Designing an antibody Fv against a DUF4157 domain-containing protein

The target is a DUF4157 domain-containing protein from Sorangium cellulosum, possibly a single domain of it: MPGRPLFPAEFELATRVFMATLPYPKIFITPLTGLQSRPFTSTVPPLVAGCVPLAYTINVGLNGFIHGMDTVQPATLVHELTHVWQGAHRLISSQYMWESIAHQAMGWIRGTDHYRYVPGQSWSSYNVEQQASIVEDWFARGERTDDPLYRYIRDDIRSLLWFF

The starting Fv, with each chain numbered sequentially rather than by an antibody scheme: VH: QVQLVQSGAEVKKPGASVKVSCKASGYTLLNFYIHWVRQAPGQGLEWMGETTFLPNFQTYNEKFKGKATMTRDTSTSTAYMELSSLRSEDTAVYYCTISRPPGTRLSYWGQGTLVTVSS VL: DIVMTQTPLSLSVTPGQPASISCRSSQSLQYSDGTNYLEWYLQKPGQSPKLLIYKASNRFSGVPDRFSGSGSGTGFTLKISRVEAEDVGVYYCFQDFYTPYTFGGGTKLEIK

Backbone model:
């Protein structure tokens, strides 16, 4: 299935959260889905082991692909974009890890212990799904700079510029 | 080396408006915050708020909400702060300063713009 | 809003002697990973403020090693081991824990 780049409204949503920390030219939306129509992030693996992926695909199903995830499931888009961020900044650095994320998205629903977190711990102590849930929750709660979660966005997400 | 150059001093009458500019050079501003800080004569520093270039986003200190309007022009790398309905207590030096996460670390400051409001 | 209280309001120091400036916050500036969101600034007469210390204890680039920051939670201290004439000005603490970010009221350092 051919992918598409982010729609302008999806790009605007992404920049509200991640600013210049995502590899925007490498991000593609596809109509594919996981089990039970759950969106998930996958990659085009690098030609050289240990390098970052050549591209990131966010598989959102036909409705999100056609109409834009900014409208259909904006908080979910933020969650999946966090996985792109984690890949671009080498928090997810192997194909095995990417497959594990996809498998979890296919087999689990929101609210399992794997996605749950206790706020106030260090960023590095959270697993990749907890990190994505933190960013998603900050977005869903109104993107407020007086939110206790904001420090993770400001100091952990936004502190890492992306360069080609 | 980041440089911040502000517009020149202004003298205004009560009820007028003023727009202070802050031109940034030396870096791409896509991941930077431009902060505005005021200092009334003989007084301390007050954080007024911040703006970003991408996205076009502002966070205001509630004290200055409605008084100050922060904008930016990405094509000229310039941030603006407009003060409306000026009163004598708005007389101050207004600084722009820049931060890049993590934290603020306000390491580059404009030279300051004196706004004087007198009848 | 987090209120930042500095003491003393001013101090006069003989060159070569130490100086100590205190800052207290109305609530903790320490995150659970141990990071303290407290900065120190110096505004020399007629100049824009300059960053001295960030994250309570890290000296910013180019700041002399006679400046040191310490403290955690709600209490913080800036120390100058040997005051020099160029250190004259007003020192501000600053919290970047929550918006609105807030400065302390300032401490004026003068030379005797």
């Amino acid at each position: 299935m051919p992918g598409r780049p982010l729609f302008p409204a999806e790009f605007e949503l992404a920049t509200r959260v991640f600013m210049a920390t995502l590899p925007y030219p490498k991000i593609f939306i596809t109509p594919l889905t996981g089990l039970q129509s759950r969106p998930f992030t996958s990659t085009v693996p690098p030609l050289v082991a240990g390098c970052v992926p050549l591209a990131y695909t966010i598989n959102v199903g036909l409705n999100g692909f056609i109409h834009g995830m900014d409208t259909v499931q904006p908080a979910t888009l933020v969650h999946e974009l966090t996985h792109v961020w984690q890949g671009a900044h080498r928090l997810i650095s192997s194909q095995y890890m990417w497959e594990s994320i996809a498998h979890q998205a296919m087999g689990w629903i929101r609210g399992t212990d794997h996605y749950r977190y206790v706020p106030g711990q260090s960023w590095s102590s959270y697993n990749v799904e907890q990190q994505a849930s933190i960013v998603e929750d900050w977005f869903a709660r109104g993107e407020r700079t007086d939110d206790p979660l904001y420090r993770y966005i400001r100091d952990d997400i936004r502190s890492l510029l992306w360069f080609f | 080396q980041v440089q911040l150059v502000q517009s020149g001093a202004e003298v205004k009458k009560p009820g007028a408006s003023v727009k202070v500019s802050c031109k940034a050079s030396g870096y791409t501003l896509l991941n930077f915050y431009i902060h505005w800080v005021r200092q009334a004569p003989g007084q301390g520093l007050e954080w007024m708020g911040e703006t970003t270039f991408l996205p076009n986003f502002q966070t205001y200190n509630e004290k200055f909400k409605g008084k100050a309007t922060m904008t930016r022009d990405t094509s000229t790398s310039t941030a603006y702060m407009e003060l409306s309905s000026l009163r004598s207590e708005d007389t101050a030096v207004y600084y722009c300063t820049i931060s890049r996460p993590p934290g603020t670390r306000l390491s580059y400051w404009g030279q300051g713009t004196l706004v004087t409001v007198s009848s | 809003d987090i209120v930042m209280t500095q003491t003393p309001l001013s101090l006069s120091v003989t060159p070569g002697q130490p100086a100590s400036i205190s800052c207290r916050s109305s609530q903790s500036l320490q995150y659970s990973d141990g990071t303290n969101y407290l900065e120190w600034y110096l505004q020399k007469p007629g100049q824009s403020p300059k960053l001295l210390i960030y994250k309570a204890s890290n000296r910013f680039s180019g700041v002399p090693d006679r400046f040191s920051g310490s403290g955690s939670g709600t209490g913080f201290t800036l120390k100058i081991s040997r005051v020099e004439a160029e250190d004259v000005g007003v020192y501000y603490c600053f919290q970047d824990f929550y918006t609105p970010y807030t400065f302390g009221g300032g401490t004026k350092l003068e030379i005797k």

All structures and changes in binding described here are computed predictions, and none is measured.

Problem. Would the light-chain T99H candidate, altered in CDR-L3, be predicted to bind less well than the starting design?

Solution. Yes, less well. Light-chain Thr99 hydrogen-bonds to both the backbone and side chain of target Thr145. With histidine there is no reliable pose to inspect, but a bulky ring may be unable to reproduce those short-range bonds. The starting sequence remains the working design.

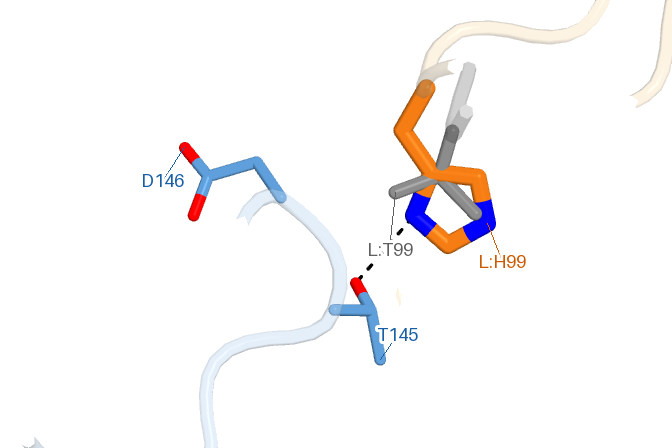
Light-chain T99H near target Thr145 and Asp146, with the old side chain gray, the new one orange and target residues blue. In every panel, a dashed line is a polar contact in that particular model; the text follows the consensus of the predictions, so the two can differ.

Problem. Imagine a candidate that differs from the working design only by light-chain Y37K, in CDR-L1. How would its predicted affinity compare?

Solution. It is far lower. Light-chain Tyr37 hydrogen-bonds to target Asp155. Lysine might seem a natural partner for an aspartate, but the candidate cannot be placed with confidence. The ring's shape may matter, or nearby target arginines may repel the charge. Tyrosine stays.

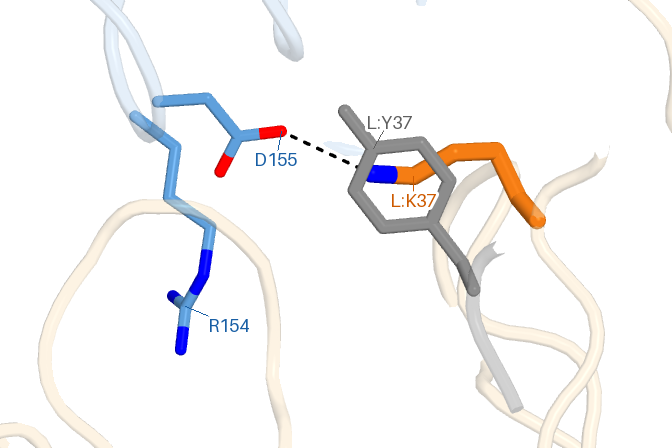
Light-chain Y37K beside target Arg154 and Asp155.

Problem. After light-chain Y101M, in CDR-L3, how well is the antibody expected to bind?

Solution. Probably much less well than before. Light-chain Tyr101 hydrogen-bonds to target Arg154, and methionine offers neither a hydroxyl nor a flat aromatic face. The new pose is too uncertain to show which loss matters. The substitution is dropped.

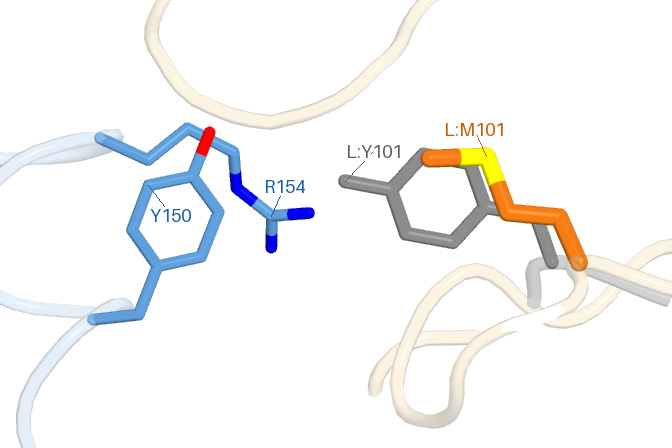
Light-chain Y101M with target Tyr150 and Arg154.

Problem. How does heavy-chain P102H, in CDR-H3, change predicted binding?

Solution. It erodes binding severely. Heavy-chain Pro102 rests against target Asp155 and Ser159, and the backbone of heavy-chain Gly103 hydrogen-bonds to that same aspartate. No trustworthy pose emerges for histidine, though proline plausibly holds the loop in a shape that fits here. Proline is retained.

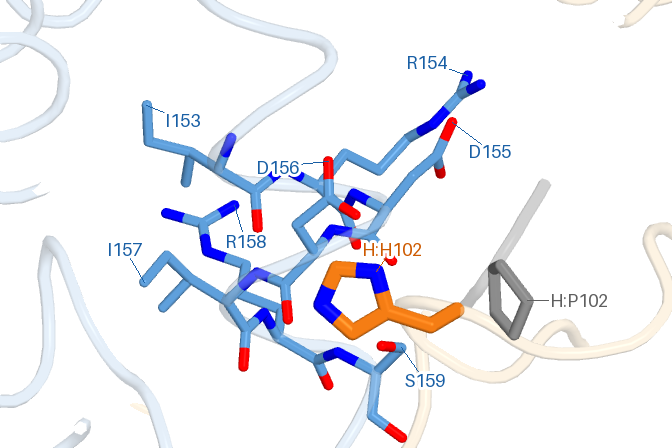
Heavy-chain P102H laid onto the earlier design's pose, beside target residues Ile153 through Ser159.

Problem. Would light-chain Y31F, in CDR-L1, weaken predicted binding relative to the working design?

Solution. No, it strengthens it. Light-chain Tyr31 lies against target Gly120, Arg151 and Tyr152 and hydrogen-bonds to the last. Phenylalanine keeps the packing and gives up the bond. The ring therefore seems to be the useful part, although the contacts do not explain the gain. This candidate becomes the working design.

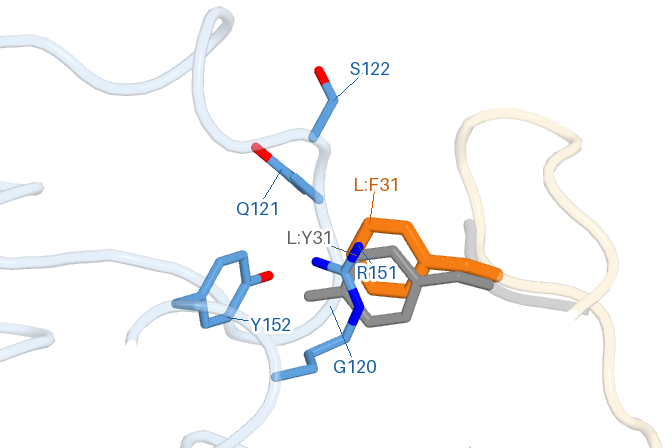
Light-chain Y31F among target Gly120, Gln121, Ser122, Arg151 and Tyr152.

Problem. Suppose the only change is heavy-chain E50H, in CDR-H2. Where does predicted affinity stand?

Solution. Below that of the working design. Heavy-chain Glu50 only grazes target Thr145 and Tyr150, and histidine makes no lasting contact, while light-chain Tyr98 picks up packing against target Asp146. These shifts hardly explain the decline; glutamate's charge may suit the arginine-rich target surface. Glutamate stays.

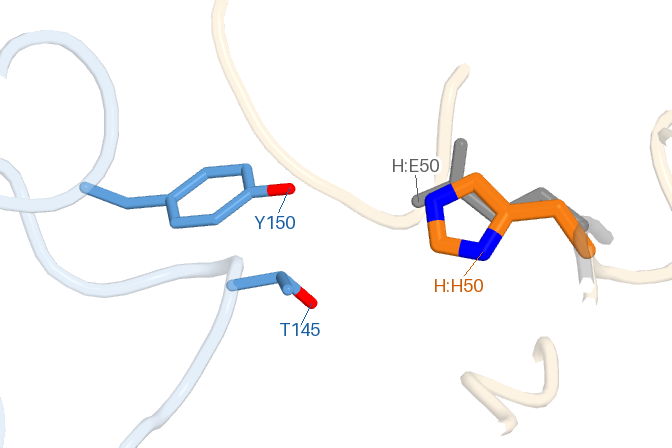
Heavy-chain E50H near target Thr145 and Tyr150.

Problem. With heavy-chain L54F in CDR-H2, how well should the antibody bind?

Solution. Probably better than before. Heavy-chain Leu54 packs only against target Thr15, whereas phenylalanine also reaches Phe11, Met19 and Ala20. The larger ring appears to cover a mostly hydrophobic patch where a helix runs into a loop. Beside it, heavy-chain Pro55 trades target Arg16 for Met19. Other contacts shift too, including a lost hydrogen bond from heavy-chain Tyr33 to target Tyr150. The substitution is carried forward.

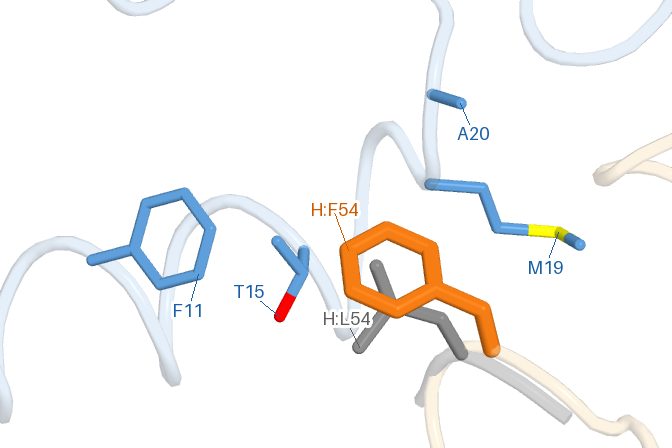
Heavy-chain L54F with target Phe11, Thr15, Met19 and Ala20.

Problem. What does heavy-chain P55R, also in CDR-H2, do to predicted binding?

Solution. It weakens it greatly. Heavy-chain Pro55 sits against target Thr15 and Met19. Arginine forms a salt bridge with target Glu12, hydrogen-bonds to Thr15 and touches Arg16, but leaves Met19. Meanwhile heavy-chain Phe54 loses target Phe11, and CDR-H1 loses contacts with target Arg158 and Leu161. The new polar bonds apparently cannot repay the disturbed fit, so proline stays.

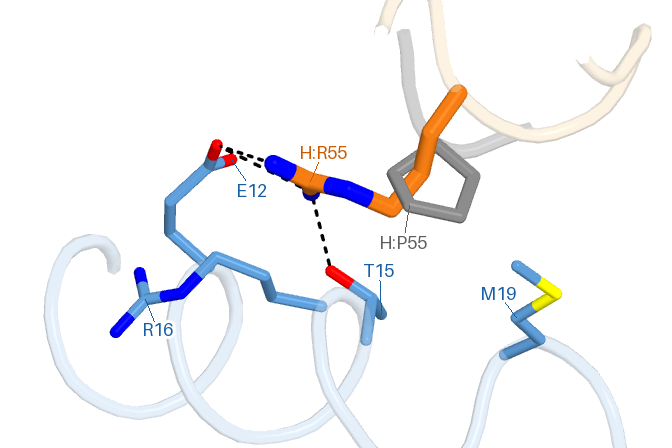
Heavy-chain P55R beside target Glu12, Thr15, Arg16 and Met19.

Problem. Would the light-chain D33K candidate, altered in CDR-L1, be expected to bind less well than the working design?

Solution. No, about as well. Light-chain Asp33 touches target Ser122, while lysine merely brushes Gly120. Light-chain Asp96 gains a salt bridge with target Arg154, but light-chain Ser32 and Thr99 lose hydrogen bonds to the target backbone. Such a neutral reversal suggests that charge matters little at this position. The working design is unchanged.

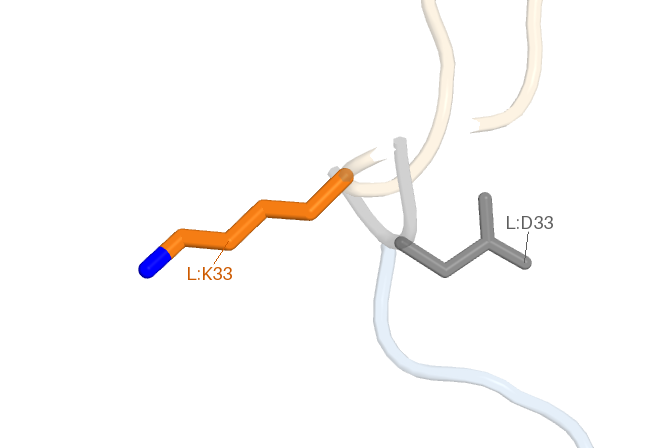
Light-chain D33K, with the old binder laid onto the new pose and no target residue close enough to be drawn.

Problem. Imagine instead that the sole difference is light-chain D33G. How does predicted affinity compare?

Solution. It is higher. The aspartate's contact with target Ser122 gives way to a hydrogen bond between the backbones of glycine and target Gly120. Light-chain Phe31 now also reaches target Pro119 and Pro148, although light-chain Ser32 loses bonds to the target backbone. Glycine probably lets the loop settle in a way that neither charged residue allows. It joins the working design.

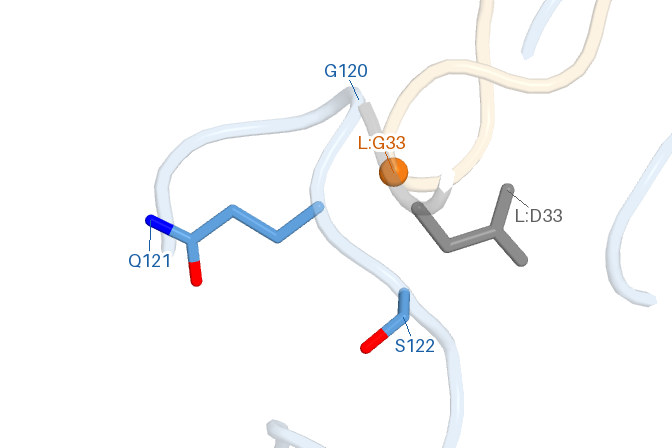
Light-chain D33G beside target Gly120, Gln121 and Ser122.

Problem. After light-chain Y98L, in CDR-L3, what is the outlook for binding?

Solution. Probably better than before. Tyrosine and leucine both lie against target Asp146 and Pro148, so the visible differences are elsewhere. Heavy-chain Tyr33 regains its hydrogen bond to target Tyr150, heavy-chain Thr59 meets target Thr145, and light-chain Ser32 meets target Tyr152. A more compact hydrophobic side chain may help both chains seat themselves. Leucine is carried forward.

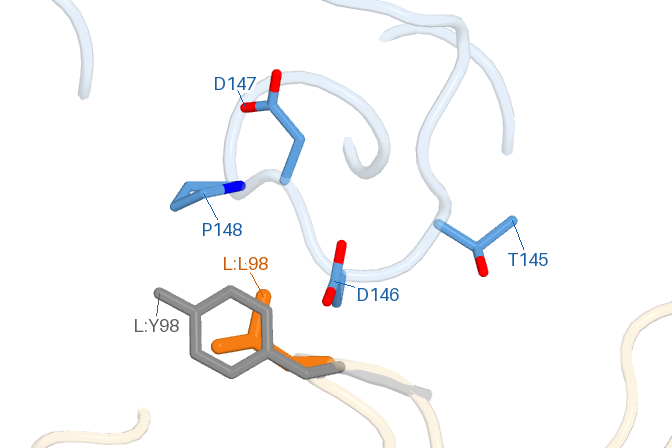
Light-chain Y98L next to target Thr145, Asp146, Asp147 and Pro148.

Problem. How does light-chain Y101W, in CDR-L3, affect predicted binding?

Solution. It leaves binding about as it is. Light-chain Tyr101 now hydrogen-bonds to target Arg151 and Arg154, and tryptophan replaces these bonds with packing against Tyr150 and Arg154. Heavy-chain Glu50 gains a salt bridge to target Arg154, while heavy-chain Tyr33 loses its bond to target Tyr150. Given methionine's earlier result, an aromatic ring seems more important than the hydroxyl. Tyrosine stays.

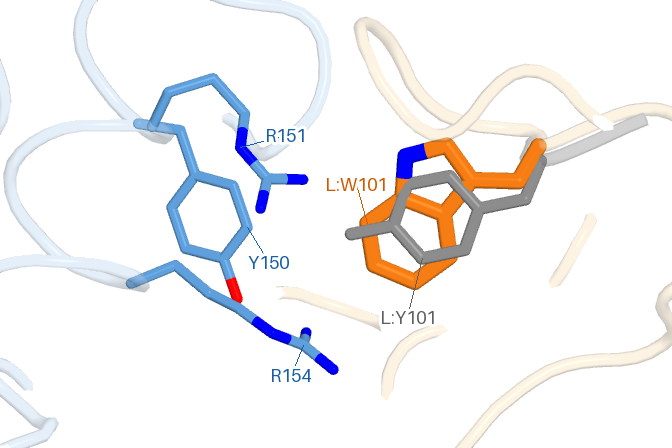
Light-chain Y101W with target Tyr150, Arg151 and Arg154.

Problem. Would light-chain S32I, in CDR-L1, lower predicted affinity?

Solution. No, it is roughly the same. In the working design, light-chain Ser32 touches target Tyr152 and shares a backbone hydrogen bond with target Gly120. Isoleucine loses the bond but lies against both Arg151 and Tyr152 of the target, plausibly an even exchange. Serine is kept.

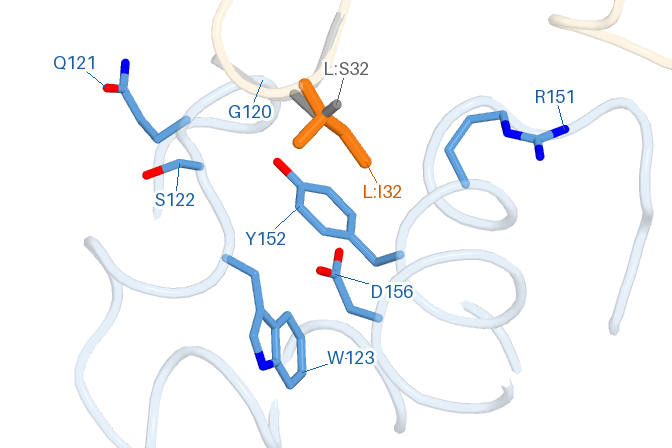
Light-chain S32I near target Gly120, Trp123, Arg151 and Tyr152.

Problem. Picture the working design with only light-chain D96E, in CDR-L3. How would its modelled affinity compare?

Solution. It is comparable. Light-chain Asp96 forms a salt bridge with target Arg154, and its backbone bonds to Arg151 and Arg154. The longer glutamate keeps the backbone bond to Arg151 and moves its salt bridge there, while heavy-chain Glu50 pairs with target Arg154. Either acid seems able to find an arginine. Aspartate stays.

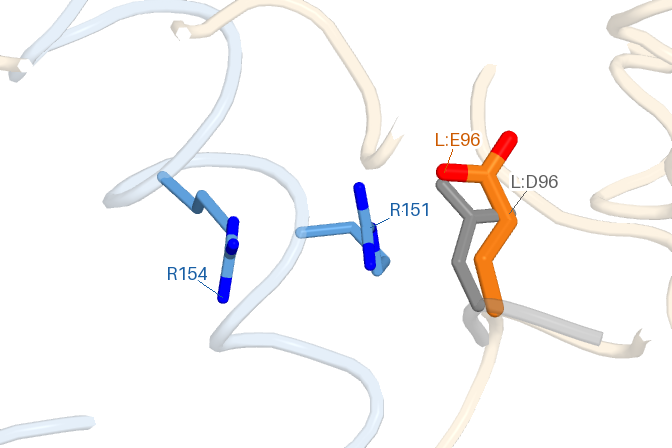
Light-chain D96E with target Arg151 and Arg154.

Problem. After light-chain L98E, in CDR-L3, how well is the antibody predicted to bind?

Solution. Probably less well than before. Light-chain Leu98 nestles against target Asp146 and Pro148, whereas glutamate only skims Thr145, Asp146 and Arg151. Neighboring light-chain Phe97 also loses target Pro148. A negative charge probably suits neither the nearby aspartate nor the proline's nonpolar ring. Leucine remains.

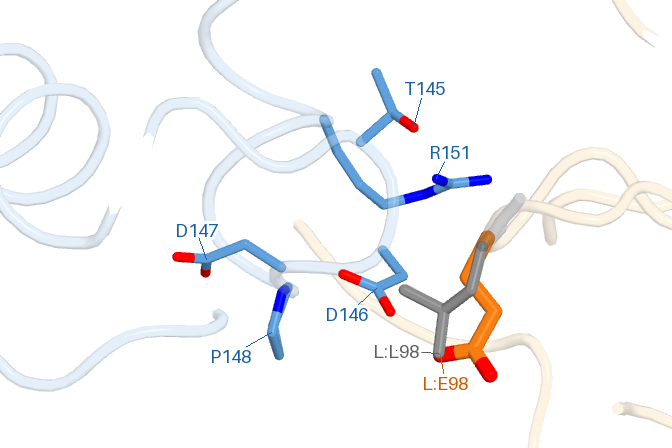
Light-chain L98E near target Thr145, Asp146, Asp147, Pro148 and Arg151.

Problem. What effect does light-chain S32N, in CDR-L1, have on predicted binding?

Solution. Essentially none. Asparagine keeps serine's contacts with target Gly120 and Tyr152 and adds hydrogen bonds to target Asp156 and the backbone of Trp123. Light-chain Phe97 loses its backbone bond to target Arg151. The new bonds may simply replace bonds to water, and as with isoleucine, the position appears tolerant. The working design stands.

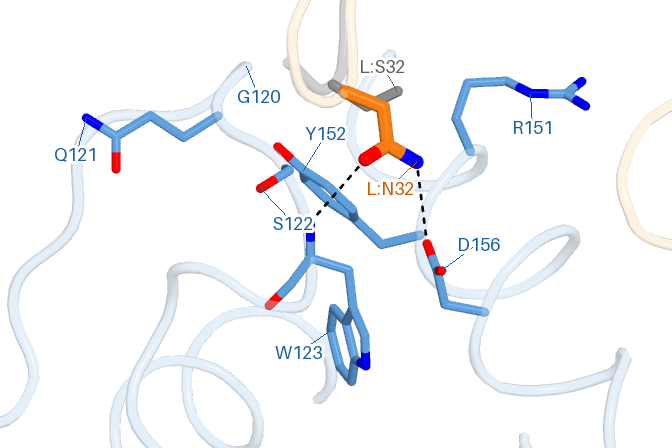
Light-chain S32N among target Gly120, Trp123, Tyr152 and Asp156.

Problem. Would light-chain F31Y, which restores the original CDR-L1 residue, be predicted to bind less well than the working design?

Solution. No, about as well. Tyrosine keeps phenylalanine's packing against target Gly120, Pro148, Arg151 and Tyr152, loses Pro119, and hydrogen-bonds to the backbone of Gly120. Phenylalanine's earlier advantage thus seems to depend on its surroundings, which now include light-chain Gly33. Phenylalanine is kept.

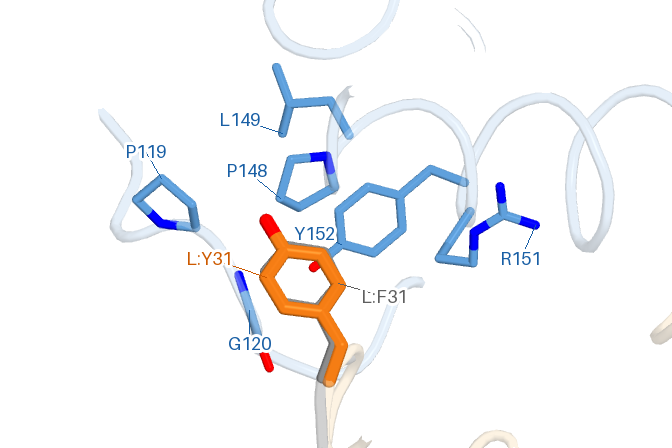
Light-chain F31Y with target Pro119, Gly120, Pro148, Arg151 and Tyr152.

The best design overall carries heavy-chain L54F and light-chain Y31F+D33G+Y98L. It is predicted to bind far better than the starting design, with a confidently modelled interface.

Its sequence is: VH: QVQLVQSGAEVKKPGASVKVSCKASGYTLLNFYIHWVRQAPGQGLEWMGETTFFPNFQTYNEKFKGKATMTRDTSTSTAYMELSSLRSEDTAVYYCTISRPPGTRLSYWGQGTLVTVSS VL: DIVMTQTPLSLSVTPGQPASISCRSSQSLQFSGGTNYLEWYLQKPGQSPKLLIYKASNRFSGVPDRFSGSGSGTGFTLKISRVEAEDVGVYYCFQDFLTPYTFGGGTKLEIK

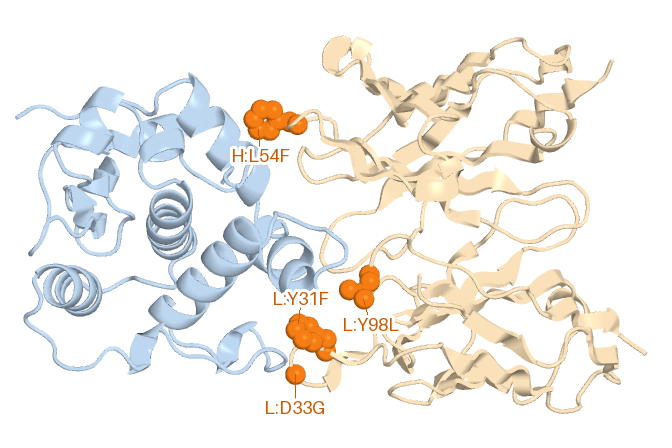
The whole final complex, with the target pale blue, the binder pale orange and the side chains that differ from the start as orange spheres.

The predictions favor a binder that surrounds the target helix bearing Arg151, Arg154, Asp155 and Arg158. On the light chain, this calls for an acid at 96, aromatic rings at 31 and 101, and the original Tyr37. On the heavy chain, Tyr33 bonds to target Tyr150 and Arg158, while Pro102 and Gly103 meet target Asp155. Heavy-chain Glu50 is worth keeping despite its sparse contacts.

Around that helix, the predictions favor close fit. The target patch of Phe11, Thr15, Met19 and Ala20 suits phenylalanine at heavy-chain 54 with proline at 55. The target stretch from Thr145 to Pro148 suits leucine at light-chain 98 and threonine at 99. The target loop at Gly120 suits glycine at light-chain 33, while light-chain 32 accepts polar or hydrophobic side chains.

The changes to avoid, by these predictions, are histidine at heavy-chain 50 or 102 or light-chain 99, arginine at heavy-chain 55, lysine at light-chain 37, glutamate at light-chain 98 and methionine at light-chain 101. An added hydrogen bond or salt bridge is no guarantee of better predicted binding, especially when it disturbs the packing around it.